# Swapping residues in a minibinder against a DUF370 protein

The target is a DUF370 domain-containing protein from Fictibacillus.

Target sequence: MLIHLGEDEVIPSKEILAIMDYASFTASALAKGFLSLQQEKKSLTSLCDAQPKSVVITDRQIYLSPLSAATLKKRAEDKGFLGQSWSLK

Starting binder: GPPPPSPGVYLALPDPRRPGELRWVEVPADSPEELRRYVREFRETVRRRGTRLAALAEAIIEAIRALAQ

The structures here are computed, and every effect on binding is predicted rather than measured.

## Candidate 1

How does p.Leu11Glu + p.Leu22Glu + p.Phe42Met affect the thermodynamic favourability of binding?

Prediction: It falls sharply relative to the starting binder, which remains our reference.

In the reference, Phe42 rests against target Leu17 and Ala18, Leu11 grazes that same pair, and Leu22 brushes target Lys14 and Ile16. The variant cannot be placed reliably on the target. Charges beside this greasy patch may be costly, but the three swaps cannot be separated.

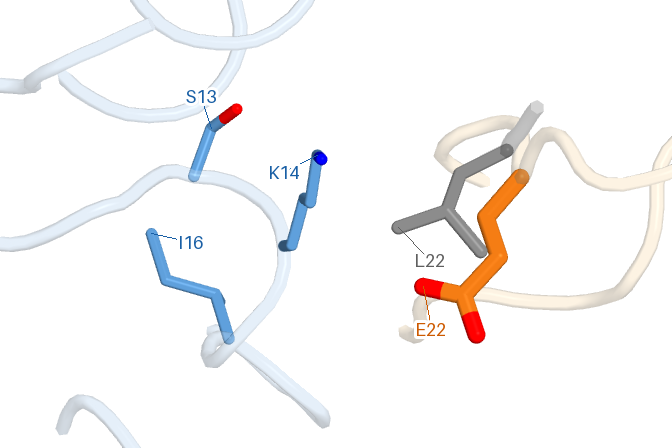
Binder p.Leu22Glu, with the old side chain gray, the new one orange, and target Ser13, Lys14 and Ile16 blue. Each close-up shows one of several predicted models, with close polar atoms joined by dashes; the text counts only contacts that most of the models share.

## Candidate 2

What happens to binding in the p.Phe42Tyr + p.Leu56Tyr variant?

Prediction: It likely drops steeply, so the reference stays.

Phe42 and Leu56 both cover hydrophobic surface, the latter at target Phe34 and Ile57. With two tyrosines, no dependable binding arrangement emerges. Their extra bulk and polar hydroxyls may fit poorly.

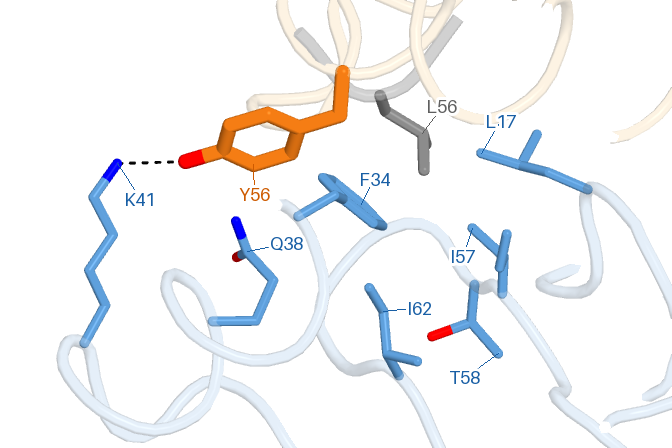
Binder p.Leu56Tyr among target residues including Phe34, Ile57 and Ile62.

## Candidate 3

Does p.Ala12Pro loosen the binder's hold on the target?

Prediction: No, the hold is about the same, and the swap is not kept.

Proline still touches target Leu17 but, lacking an amide hydrogen, loses alanine's backbone hydrogen bond to it. New contacts elsewhere, including binder Leu11 against target Ala18, may compensate.

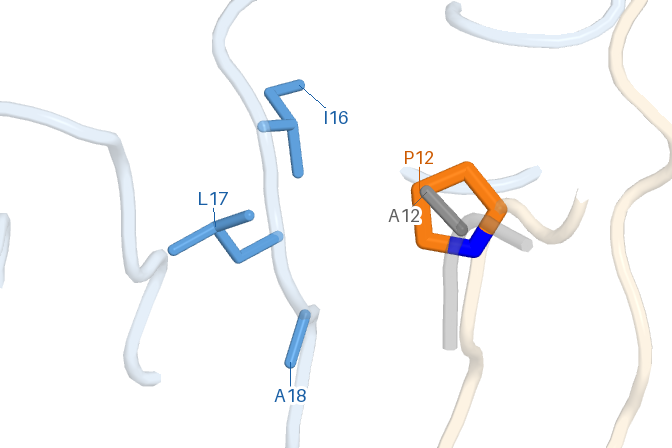
Binder p.Ala12Pro beside target Ile16, Leu17 and Ala18.

## Candidate 4

True or false: p.Leu22Phe + p.Ala54Pro boosts affinity.

Prediction: True, modelled affinity rises, and this becomes the reference.

Binder position 22, on the second strand, gives up its faint contacts, while loop residue Pro54 begins to graze target Phe34 and Lys41. Binder Arg52 settles against target Arg60, and binder Arg49 loses its salt bridge to target Asp59. These contacts do not clearly explain the gain, though proline may steady the loop.

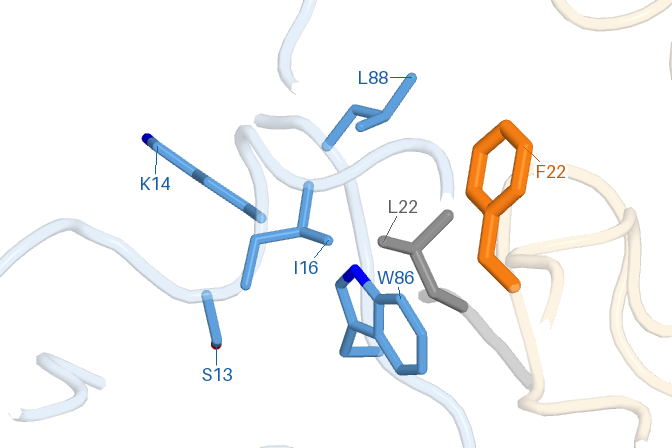
Binder p.Leu22Phe near target residues including Lys14, Ile16 and Trp86.

## Candidate 5

Is the p.Phe42Tyr variant expected to bind more strongly?

Prediction: No, it appears to bind far more weakly. Phe42 stays.

The ring, on the binder's first helix, still meets target Leu17 and Ala18 and even adds a hydrogen bond to the Leu17 backbone. Only a hydroxyl has been added, so pulling it out of water, or making room for it, probably costs more than that bond repays.

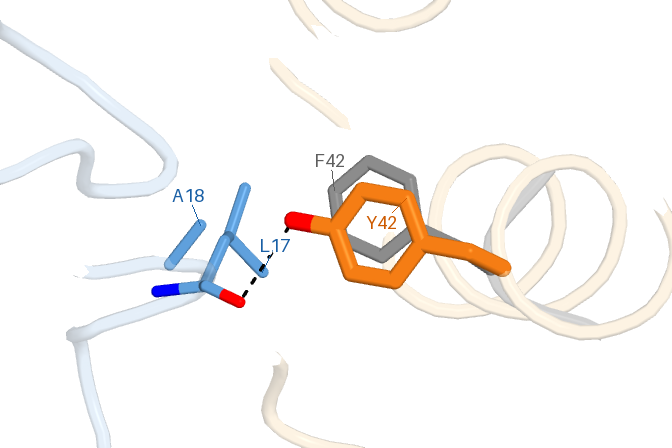
Binder p.Phe42Tyr with target Leu17 and Ala18.

## Candidate 6

How does p.Gly50Ala + p.Ala55Val affect the favourability of binding?

Prediction: It goes down, and neither swap is kept.

Both loop positions turn glancing contacts into closer ones, Ala50 with target Asp59 and Val55 with target Phe34. However, binder Thr51 and Arg52 lose their hydrogen bonds to the Asp59 backbone, suggesting that the added bulk displaces the loop.

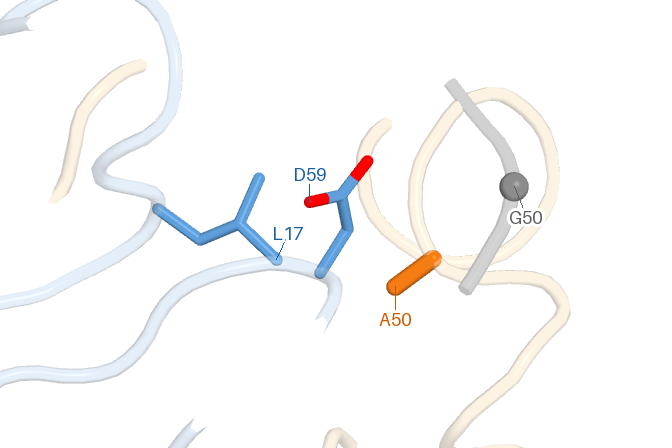
Binder p.Gly50Ala near target Leu17 and Asp59.

## Candidate 7

What happens to binding with p.Val9Met + p.Arg49Phe?

Prediction: It likely falls a long way, leaving the reference unchanged.

Met9 lies against target Met20, as valine does. Phe49 contacts target Glu15, Leu17 and Asp59 but cannot reproduce arginine's hydrogen bond to the target Lys14 backbone. Binder Pro7 also loses its bond to target Ser24. Those polar losses may matter, though neither swap is tested alone.

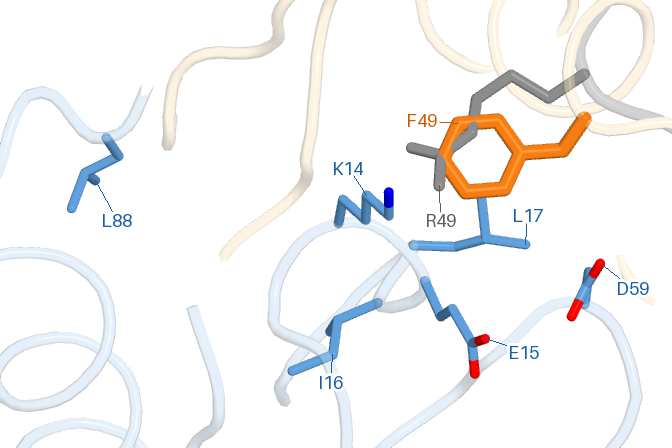
Binder p.Arg49Phe among target residues including Lys14, Glu15, Leu17 and Asp59.

## Candidate 8

Does p.Ala55Gly reduce how well the binder holds on?

Prediction: No, the hold becomes firmer, and Gly55 joins the reference.

Either residue only skims target Phe34, so contacts do not explain the gain. Glycine allows backbone angles that alanine disfavours, which may relax this loop.

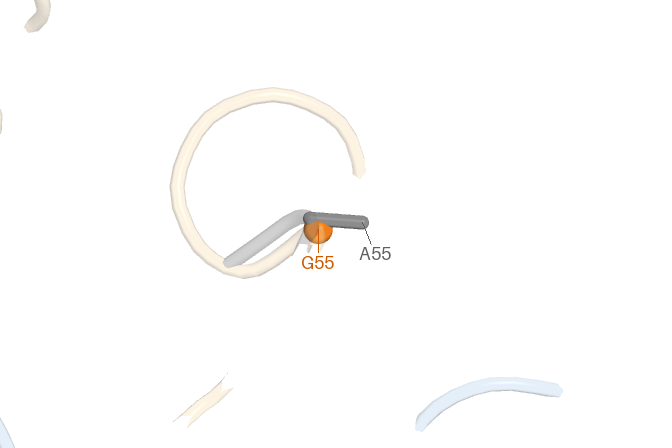
Binder p.Ala55Gly, with no target residue near enough to draw.

## Candidate 9

True or false: p.Tyr10Phe + p.Ala59Leu raises affinity.

Prediction: False; computed affinity declines, and both swaps are dropped.

Phe10 preserves tyrosine's backbone bond to target Ile19 and its contacts with target Ala69, Ala70 and Lys73. On the second helix, Leu59 reaches beyond target Phe34 to Leu30 and Ala31, while binder Leu53 loses touch with target Asp59. Either crowding or the missing hydroxyl could be responsible.

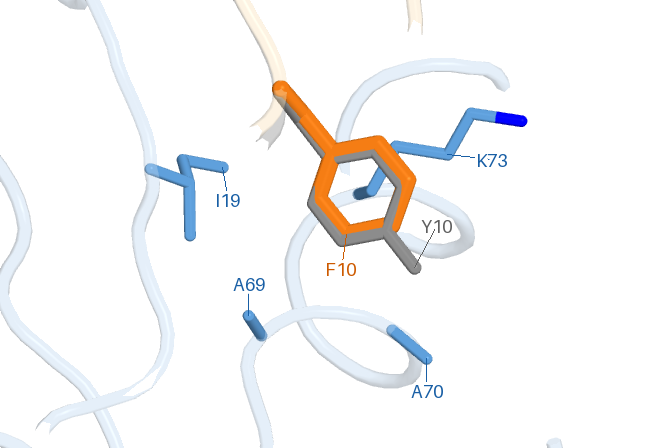
Binder p.Tyr10Phe with target Ile19, Ala69, Ala70 and Lys73.

## Candidate 10

Is p.Gly50His + p.Pro54Tyr + p.Glu58Val expected to strengthen binding?

Prediction: No, binding appears much weaker. The reference stands.

His50 and Tyr54 lose their predecessors' light contacts, and Val58, like glutamate, just brushes target Leu30. Binder Arg49 regains its salt bridge to target Asp59, but binder Thr51 and Leu53 no longer nestle against that residue. Replacing both glycine and proline plausibly disturbs the loop's shape.

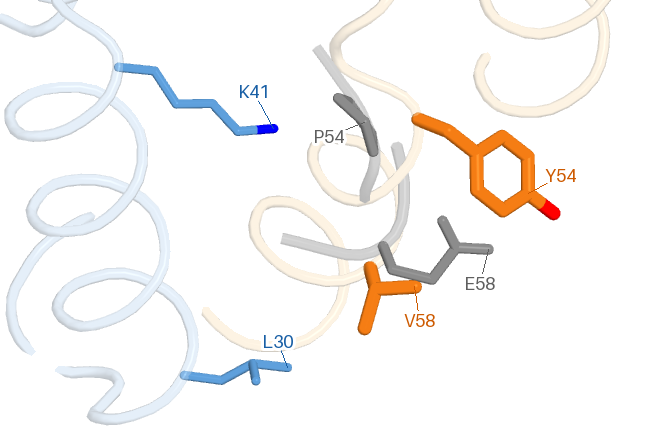
Binder p.Pro54Tyr + p.Glu58Val with target Leu30 and Lys41.

## Candidate 11

How does the favourability of binding respond to p.Leu11Ile + p.Arg49Gly + p.Leu53Val?

Prediction: It plunges, and nothing carries forward.

In the reference, Arg49 hydrogen-bonds to the backbone of target Lys14 and Glu15, Leu53 lies along target Asp59 through Ile62, and Leu11 makes only faint contact. The variant has no trustworthy bound structure. Shortening two well-connected side chains is a plausible cause.

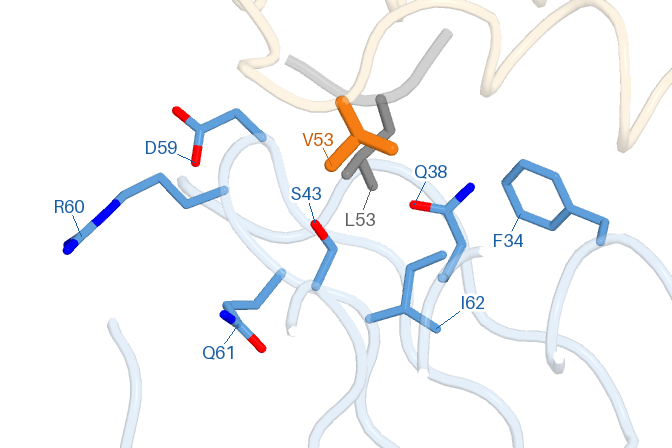
Binder p.Leu53Val near target residues including Asp59, Arg60, Gln61 and Ile62.

## Candidate 12

What happens to binding in the p.Ala12Leu + p.Ile60Pro variant?

Prediction: It likely weakens greatly, so the reference stays.

Leu12 retains alanine's interactions with target Leu17, while binder position 60 shifts from target Ile57 to Met20. Proline interrupts helical hydrogen bonding, making damage to the second helix the likelier, though unproven, explanation.

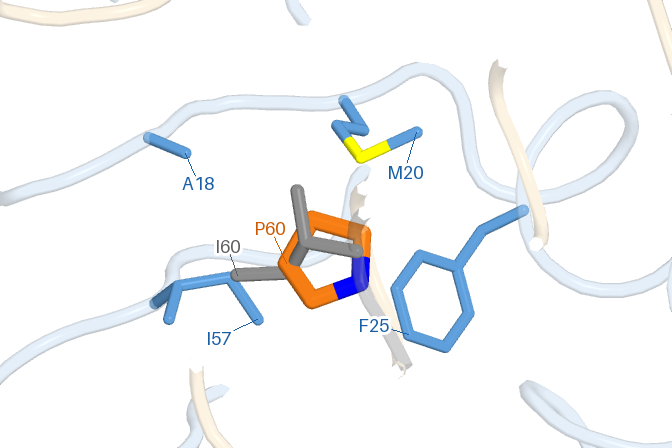
Binder p.Ile60Pro with target Ala18, Met20, Phe25 and Ile57.

## Candidate 13

Does p.Pro7Arg + p.Ala12Arg weaken the binder's grip?

Prediction: No, the grip tightens, and both arginines enter the reference.

Arg7 keeps proline's backbone bond to target Ser24. Arg12 preserves the backbone pairing with target Leu17, but now leans on target Lys14 and hydrogen-bonds to its backbone. Binder Arg49 also recovers its salt bridge to target Asp59. This richer polar network may explain the pair's gain.

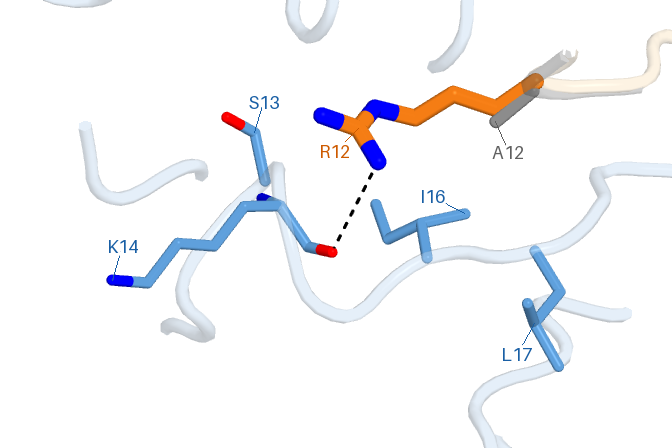
Binder p.Ala12Arg beside target Ser13, Lys14, Ile16 and Leu17.

## Candidate 14

True or false: p.Pro3Ser + p.Thr45Val improves affinity.

Prediction: False; expected affinity stays about level, and neither swap is adopted.

Binder position 3 has no lasting target contact either way. Val45, on the first helix, newly grazes target Leu17, and binder Trp24 picks up target Ala18. These additions seem too marginal to matter.

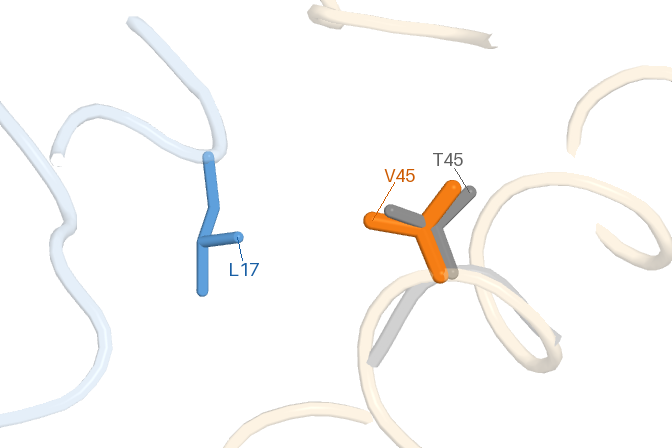
Binder p.Thr45Val near target Leu17.

## Candidate 15

Is the p.Pro28Leu + p.Glu58Ala + p.Ile60Val variant expected to bind more strongly?

Prediction: Yes, it appears to, and it becomes the reference.

The swapped positions change little: Leu28 stays off the interface, Ala58 skims target Leu30, and Val60 still meets target Ile57. Nearby, binder Leu56 gains contact with target Leu17 as binder Arg49 loses it, and binder Ala59 reaches target Ala31. The second helix may sit more snugly, but no single swap can take credit.

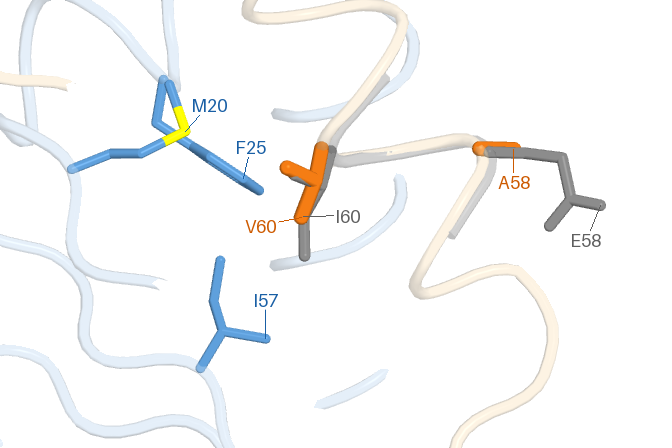
Binder p.Ile60Val + p.Glu58Ala with target Met20, Phe25 and Ile57.

## Candidate 16

How does p.Arg52Lys + p.Leu53Pro affect the favourability of binding?

Prediction: It decreases, so the reference is retained.

Lys52 loses arginine's backbone bond to target Asp59 and its contact with target Arg60. Pro53 leaves the target's Asp59 to Ile62 stretch for Phe34 and Gln38. Binder Thr51 also loses its bond to Asp59, suggesting that the loop slips out of position.

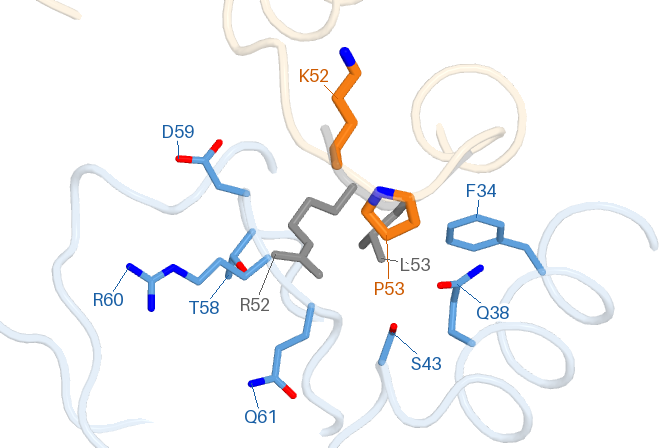
Binder p.Leu53Pro + p.Arg52Lys near target residues including Phe34, Gln38, Asp59 and Arg60.

## The best design

Candidate 15 is the overall best, predicted to bind far better than the start. It carries p.Pro7Arg + p.Ala12Arg + p.Leu22Phe + p.Pro28Leu + p.Ala54Pro + p.Ala55Gly + p.Glu58Ala + p.Ile60Val.

Final binder: GPPPPSRGVYLRLPDPRRPGEFRWVEVLADSPEELRRYVREFRETVRRRGTRLPGLAAAVIEAIRALAQ

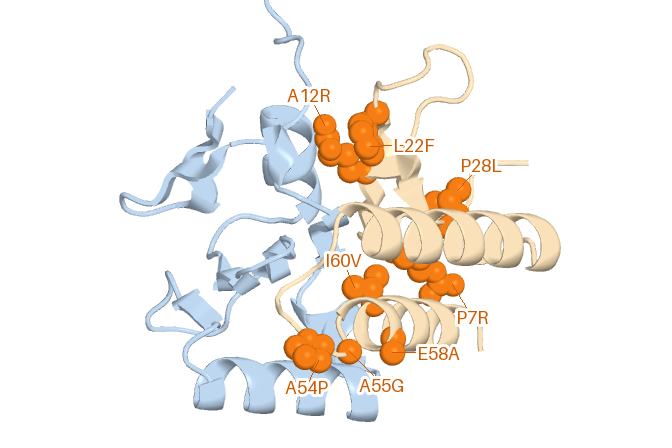
The final complex, with the target pale blue, the binder pale orange, and side chains that differ from the start as orange spheres.

## What this target wants

The predictions favour a binder whose backbone at positions 8, 10 and 12 pairs with target Asp21, Ile19 and Leu17. Aromatic side chains surround that pairing: Tyr10 and Trp24 near target Lys73, and Phe42 over target Leu17 and Ala18. On the second helix, nonpolar Leu56, Ala59 and Val60 cover target Phe34 and Ile57.

They also favour arginines at binder positions 12 and 49, long enough to donate hydrogen bonds to the backbone around target Lys14. The binder's Thr51, Arg52 and Leu53 should stay seated at target Asp59, in a loop that fares best with Gly50, Pro54 and Gly55.

The clearest thing to avoid is tyrosine at binder position 42. Combined swaps also argue against replacing Arg49, enlarging the loop's small residues, putting proline at 53 or 60, and placing acids at 11 and 22. Added contacts alone are a poor guide, since several candidates gain them and are still predicted to bind more weakly.